Biochemist: A loop methionine on the target, a PTS EIIA type-1 domain-containing protein from Bacillota, touches two helices of this 94-residue minibinder.

The target is: MFSFKKKKPKTTILLSPVTGKCISLEEVPDEVFSTKMMGDGIAFDLTDSKVVAPADGQVTFIAETKHAIGLTLSSGMEILIHVGLDTVTLAGKGFNVLVENGQKVTAGAVLLEIDLALMAEHHLQLTTPLIVMSNDAGTLVPMALNEMVVGGETAVLTFK

The starting binder is: MKELVKRVRKVLKEGVIDKKIMIAVIGQLVSYKGVEAKELVLELYKKRIKEMEKNKDNEEFLKKYNVNENLLRLTKKRKEKAEELLKKRKEEEQ

Structure prediction before any mutation:
């Protein structure tokens, strides 16, 4: 007779979507994010060109101007990754999106690549919020504040 | 912006509760800095709260749209923050 254990741990961990410095959402110099008008989350001052999936899920939204991606995670959690601040002004320039709306992704899969030289040329801030738009996994707990994190590797959010 | 506003108005009329639709519409609105975009986000939150409260005893609705007290609470918090930000911005424009 084979049976699965009835109770298994429900641990939701989000990996960093970018490589850079992990900062609190309140530190984002854009009040739409820092006031949590869009929801709770965490943010990063990124130093590398790759934006990756923080967990297994499915792409549900790609901004027309390519600077933001929404995911529905396999847990049912909905997130928004907003790459940089005021990056809508580039009208998609400097963003190479590697996924399509509806595409399933695994944790660490590259979603888009950023032209960092172009961002620097336009003096754009690379502060990148990760917003949890809906969540039934518990209270959001940051794990790596003020640390350097690696996209797809470092755990940055858990829920208890 | 004109086309996005039309889409948002249609969503508001149809009584939006679907999380994926809300993320798509709000995610696009966040790209615009004007007061109008923030007002539309606030209207979307208000509408969503109204629909969730109207249907709080409708178990088929709650299951279909994955609505619970936590989602309602979070949406109310976001509405309050949007109201505070809009008040501040309107005062600064005067």
């Amino acid at each position: 007779m084979f049976s699965f254990k009835k109770k298994k741990p429900k641990t939701t961990i989000l990996l960093s979507p970018v490589t850079g410095k992990c900062i609190s959402l309140e530190e984002v110099p854009d009040e739409v994010f820092s006031t949590k008008m869009m929801g709770d989350g965490i943010a990063f001052d990124l130093t590398d060109s790759k934006v990756v999936a923080p967990a297994d899920g499915q792409v549900t939204f790609i901004a027309e101007t390519k600077h933001a991606i929404g995911l529905t995670l396999s847990s049912g959690m909905e997130i928004l990754i907003h790459v940089g601040l005021d990056t809508v002004t580039l009208a998609g320039k400097g963003f190479n999106v590697l996924v399509e709306n509806g595409q399933k992704v695994t944790a660490g899969a590259v979603l888009l690549e950023i032209d960092l030289a172009l961002m620097a040329e336009h003096h754009l801030q690379l502060t990148t919020p990760l917003i949890v738009m809906s969540n039934d996994a518990g209270t959001l707990v940051p794990m790596a504040l003020n640390e350097m994190v690696v996209g797809g590797e470092t755990a940055v959010l858990t829920f208890k | 912006m004109k086309e996005l506003v039309k889409r948002v108005r249609k969503v508001l009329k149809e009584g939006v509760i679907d999380k994926k639709i809300m993320i798509a519409v709000i995610g696009q609105l966040v790209s615009y800095k004007g007061v109008e975009a923030k007002e539309l986000v606030l209207e979307l939150y208000k509408k969503r709260i109204k629909e969730m409260e109207k249907n709080k005893d409708n178990e088929e609705f709650l299951k279909k749209y994955n609505v619970n007290e936590n989602l309602l609470r979070l949406t109310k918090k976001r509405k309050e923050k949007a109201e505070e930000l809009l008040k501040k911005r309107k005062e600064e424009e005067q």

How do they meet?

Structural biologist: That residue, Met37, meets binder helices 3 and 5, while helix 2 lies across target Phe61, Met38 and Met133. All structures here are predicted, and every verdict on binding is computed from them rather than measured. Each variant is ranked against the parent, the best design so far.

Biochemist: What does Tyr45→Glu/Asn68→Glu do?

Structural biologist: It scores far below the parent. Binder Tyr45, in helix 3, originally hydrogen-bonds to the target's Met37 backbone, and loop residue Asn68 to Asp136. The variant cannot be placed reliably, so repulsion between Glu68 and Asp136 is only a possibility.

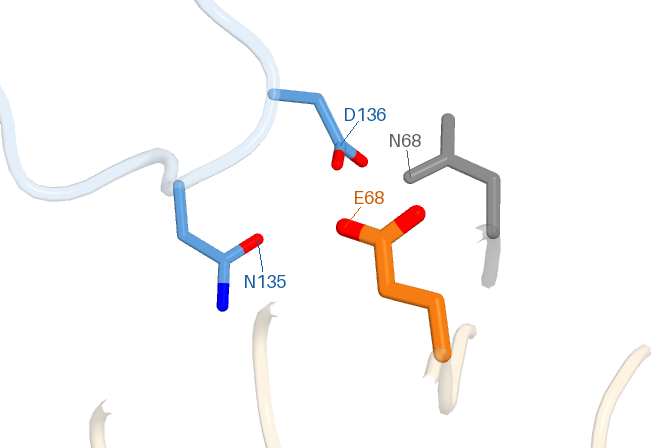
Asn68→Glu is shown near target Asn135 and Asp136, with the old side chain gray, the new one orange and target residues blue. These views use one predicted model apiece and draw its polar contacts as dashes; a bond that most other predictions lack is treated as absent in the text.

Biochemist: And Ile23→Asn/Gln28→Leu, in helix 2?

Structural biologist: This comes out behind in the prediction. Asn23 keeps target Met133 and turns a contact with Glu78 into a hydrogen bond; Leu28 keeps Phe61 and adds Ala63. Burying a polar amide may cost more than the bond repays, though either replacement could be responsible.

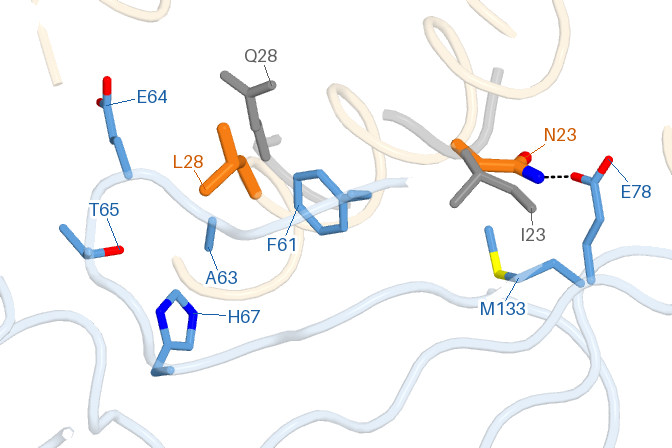
Ile23→Asn/Gln28→Leu appears with target Phe61, Ala63, Glu78 and Met133.

Biochemist: What about Gln28→Glu alone?

Structural biologist: It is predicted to be beneficial and becomes the parent. Glu28 retains target Phe61, adds Ala63 and hydrogen-bonds to the Glu64 backbone. That bond plausibly outweighs having two negative side chains close together.

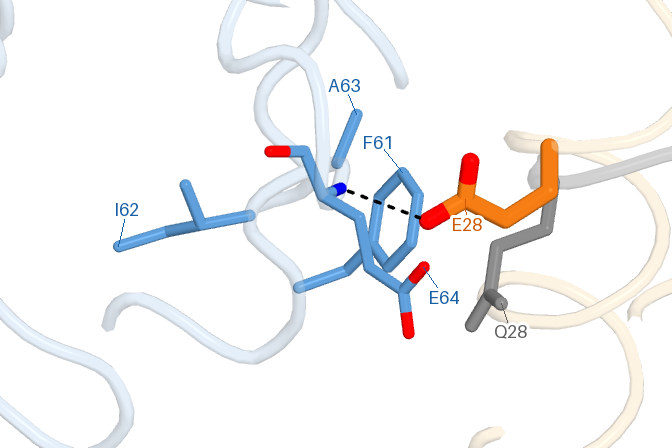
Gln28→Glu is drawn beside target Phe61, Ala63 and Glu64.

Biochemist: In helix 5, how does Arg78→Met/Ala82→Trp fare?

Structural biologist: It scores about level, so the parent stays. Met78 keeps only target Met37, losing arginine's other contacts, including backbone hydrogen bonds to Val132 and Met133. Trp82 reaches Val32 as well as Met37, which may compensate.

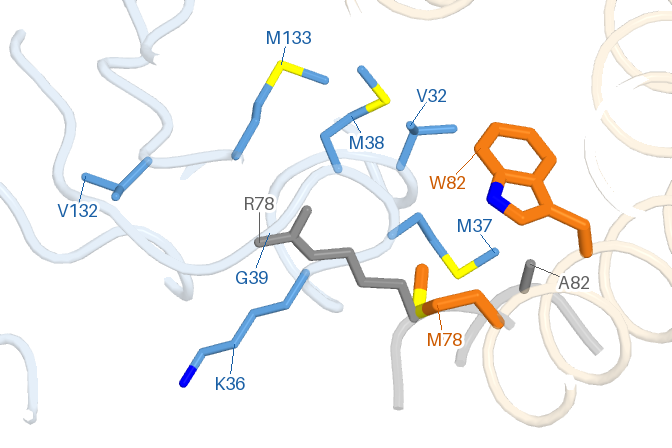
Arg78→Met/Ala82→Trp appears with target Val32, Met37, Val132 and Met133.

Biochemist: And Ser31→Asp, in helix 2?

Structural biologist: It is predicted to be neutral and is not kept. Both side chains hydrogen-bond to target His67 and His82 and touch Val88, so aspartate seems largely to repeat serine's job.

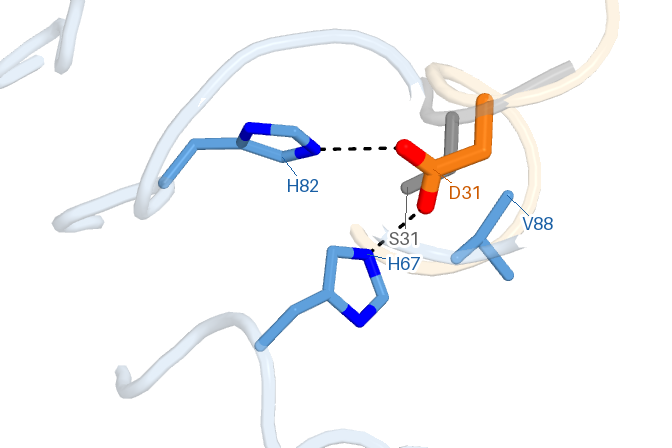
Ser31→Asp faces target His67, His82 and Val88.

Biochemist: What of Ile23→Leu/Ile26→Leu, in the same helix?

Structural biologist: The pair scores above the parent and is carried forward. Position 23 extends from target Met133 to Phe61 and Gly70, while position 26 adds Met133 to Met38. Leucine branches farther from the backbone, which may fit this hydrophobic patch better, but the individual contributions are unresolved.

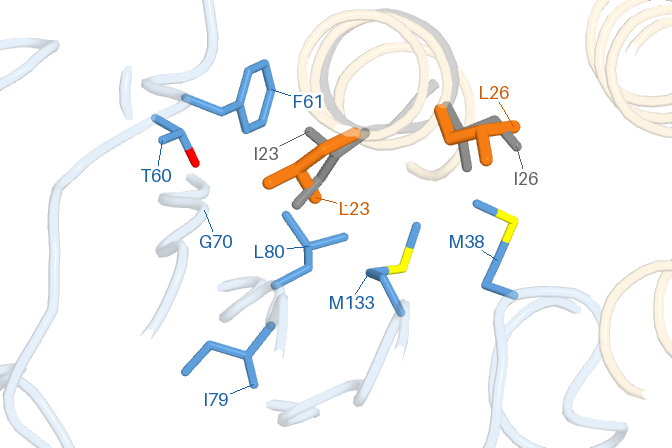
Ile23→Leu/Ile26→Leu is shown among target Met38, Phe61, Gly70 and Met133.

Biochemist: How about Glu69→Tyr/Arg78→Lys, in helix 5?

Structural biologist: The prediction is essentially unchanged, and the parent stands. Tyr69 touches target Phe4, where glutamate had no stable partner. Lys78 preserves the Met37 to Gly39 contacts and the Met133 backbone bond but loses the Val132 bond, apparently covering much of arginine's role.

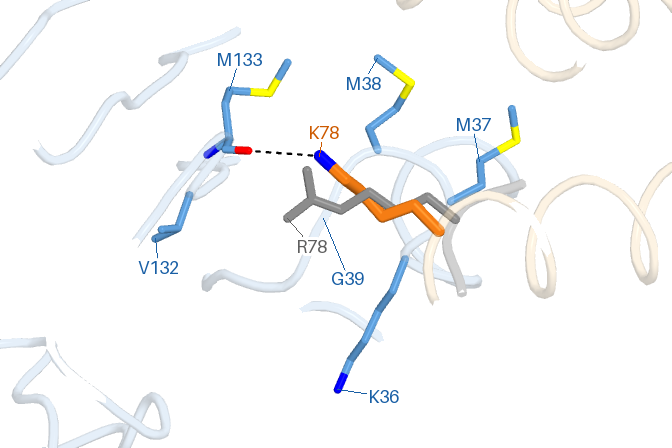
Arg78→Lys appears with target Met37, Met38, Gly39, Val132 and Met133.

Biochemist: And Glu28→Phe/Arg89→Asn?

Structural biologist: That is predicted to be deleterious. Phe28 touches target Glu64 but gives up the backbone bond and the Phe61 and Ala63 contacts. In helix 5, Asn89 offers target Glu31 a hydrogen bond in place of a salt bridge. Either loss could matter.

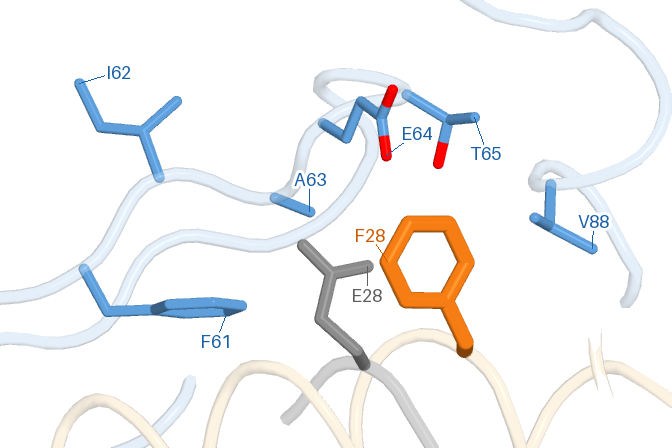
Glu28→Phe is drawn near target Phe61, Ala63 and Glu64.

Biochemist: What happens with Leu72→Val?

Structural biologist: It roughly ties with the parent and is set aside. Neither side chain at this helix 5 position consistently reaches the target, which probably explains the tie.

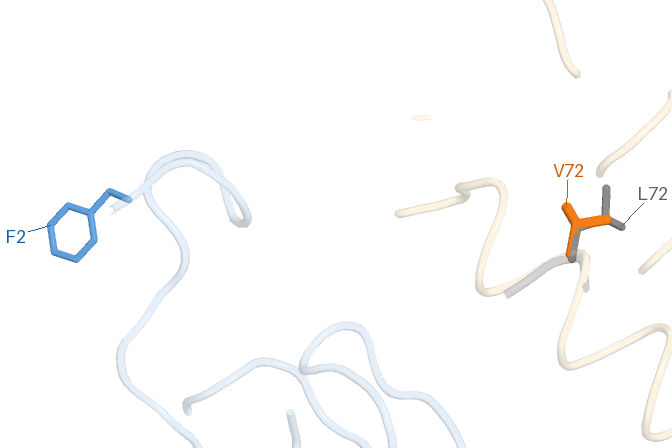
Leu72→Val is shown with target Phe2.

Biochemist: And Leu23→Phe/Glu69→Tyr?

Structural biologist: This is predicted to be neutral, leaving the parent in place. Phe23 keeps leucine's partners and adds target Thr60, Leu71, Glu78 and Ile79, while Tyr69 finds no lasting contact. Hydrogen bonds to target Val132, Asn135 and Asp136 disappear elsewhere, perhaps cancelling the extra packing.

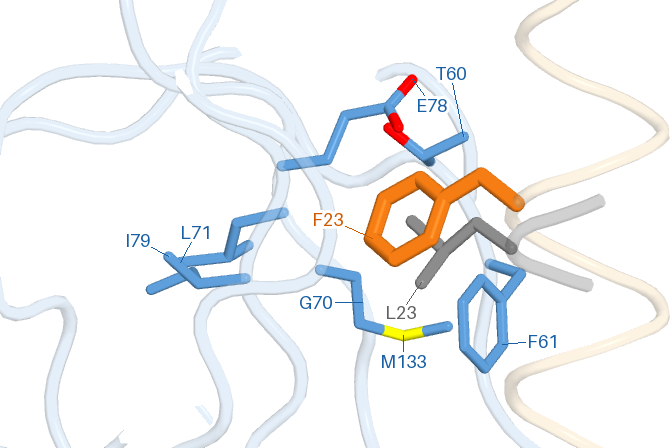
Leu23→Phe sits among target Thr60, Phe61, Gly70, Glu78 and Met133.

Biochemist: What about Val30→Phe/Met52→Phe?

Structural biologist: It comes out about even and is not adopted. In helix 2, Phe30 keeps target Phe33 and Met38 and trades Val32 for Leu80 and Met133, while binder Leu26 loses Met38. That looks like redistributed packing. Position 52, in helix 3, has no persistent target contact either way.

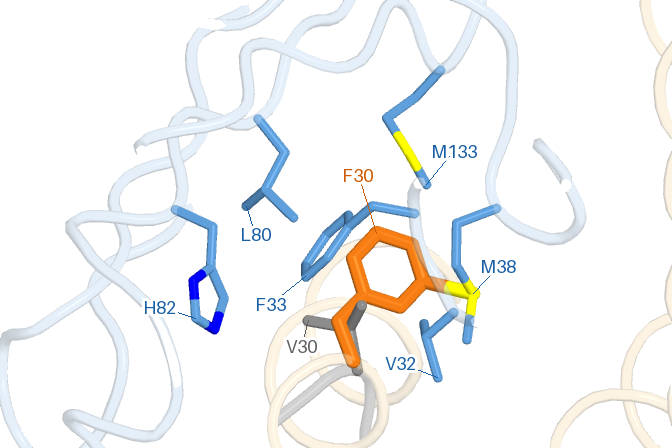
Val30→Phe appears with target Val32, Phe33, Met38, Leu80 and Met133.

Biochemist: How does Leu23→Ile/Glu28→Tyr compare?

Structural biologist: It falls far behind in the prediction. Ile23 exchanges target Gly70 for Glu78; Tyr28 loses Ala63 but still bonds to the Glu64 backbone. A poorer steric fit is plausible, although these modest contact changes don't explain so large a drop.

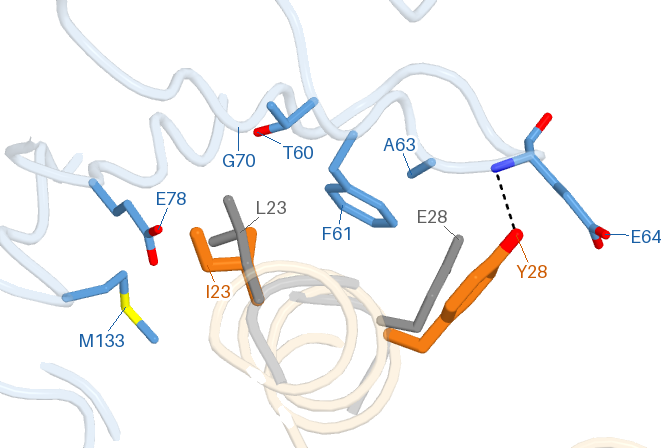
Leu23→Ile/Glu28→Tyr is drawn with target Phe61, Ala63, Glu64, Gly70 and Glu78.

Biochemist: And Val30→Phe/Ser31→Asp?

Structural biologist: Together they score far below the parent. Phe30 again adds target Leu80 and Met133, and Asp31 holds both histidines, but binder Leu26 loses Met38 and Glu28 loses Ala63 and its Glu64 bond. Each replacement appears in an earlier neutral variant, so as neighbours they may shift helix 2 unfavorably.

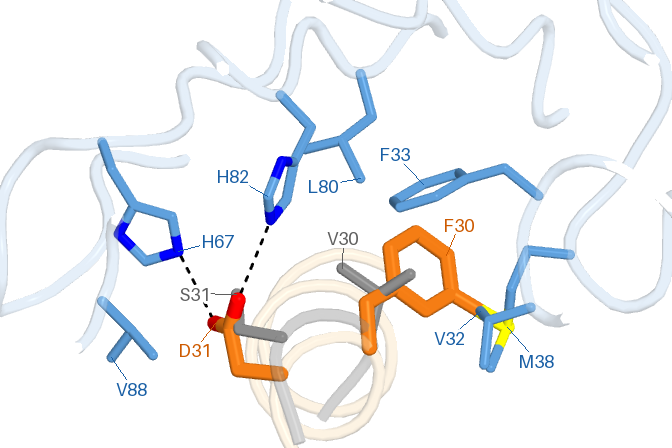
Val30→Phe/Ser31→Asp faces target Phe33, Met38, His67, Leu80 and His82.

Biochemist: What about Ser31→Asp/Lys81→Ile?

Structural biologist: This comes out ahead in the prediction and becomes the parent. Asp31 keeps both histidine bonds and now also rests against target His82. In helix 5, Ile81 keeps target Met37 and swaps Lys36 for Thr35. Removing a positive charge near Lys36 may help, but Ile81 is never assessed alone, and Asp31's neutral result belongs to an earlier parent.

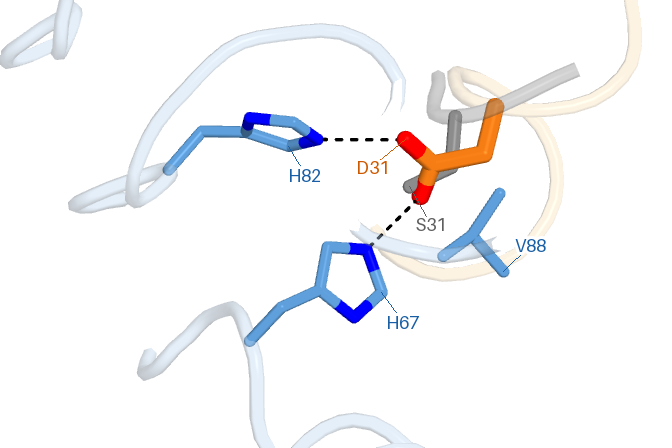
Ser31→Asp is shown beside target His67, His82 and Val88.

Biochemist: And Asp31→Pro/Val41→Ala?

Structural biologist: It scores below the parent. Pro31 still touches target His67 and Val88, but loses both histidine bonds and may distort helix 2. In helix 3, the shorter Ala41 only grazes target Met37, where valine nestled. Both could contribute.

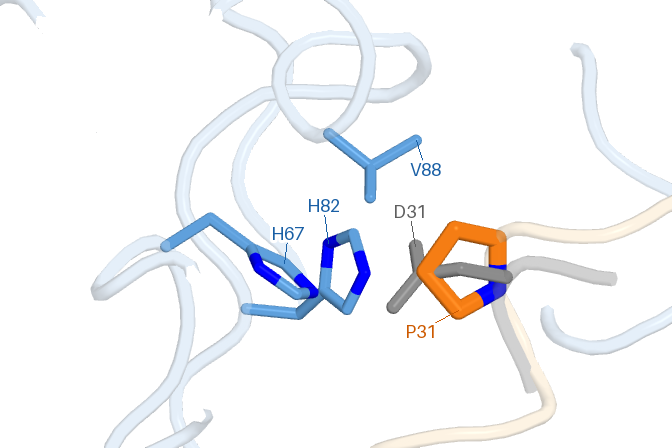
Asp31→Pro appears with target His67, His82 and Val88.

Biochemist: Which design leads overall?

Structural biologist: The one carrying Ile23→Leu/Ile26→Leu/Gln28→Glu/Ser31→Asp/Lys81→Ile. It scores far above the start, with a confidently predicted interface.

Its sequence is: MKELVKRVRKVLKEGVIDKKIMLAVLGELVDYKGVEAKELVLELYKKRIKEMEKNKDNEEFLKKYNVNENLLRLTKKRKEIAEELLKKRKEEEQ

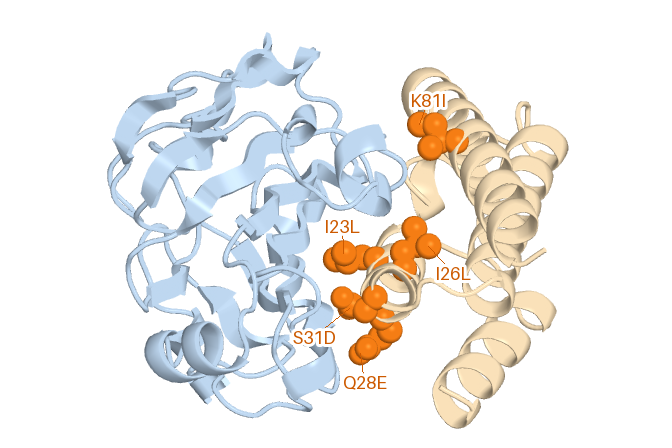
The whole final complex shows the target in pale blue and the binder in pale orange, with side chains that differ from the start as orange spheres.

Biochemist: So what does this target want from a binder?

Structural biologist: The predictions favor leucines at binder positions 23 and 26, covering target Phe61, Met38 and Met133. Beside them, they favor Glu28 for the target's Glu64 backbone and a small hydrogen-bonding residue at 31, aspartate or serine, for the two histidines. The leading model surrounds target Met37 with binder Val41, Tyr45, Arg78 and Ile81, and pairs binder Asn68 with Asp136 and basic Lys88 with Glu31.

Extra aromatic contact at binder positions 23, 30 or 82 brings no predicted gain in these variants. The warnings all come from paired replacements: avoid glutamates at 45 and 68, asparagine at 23, aromatics at 28, proline at 31 with alanine at 41, and Phe30 next to Asp31.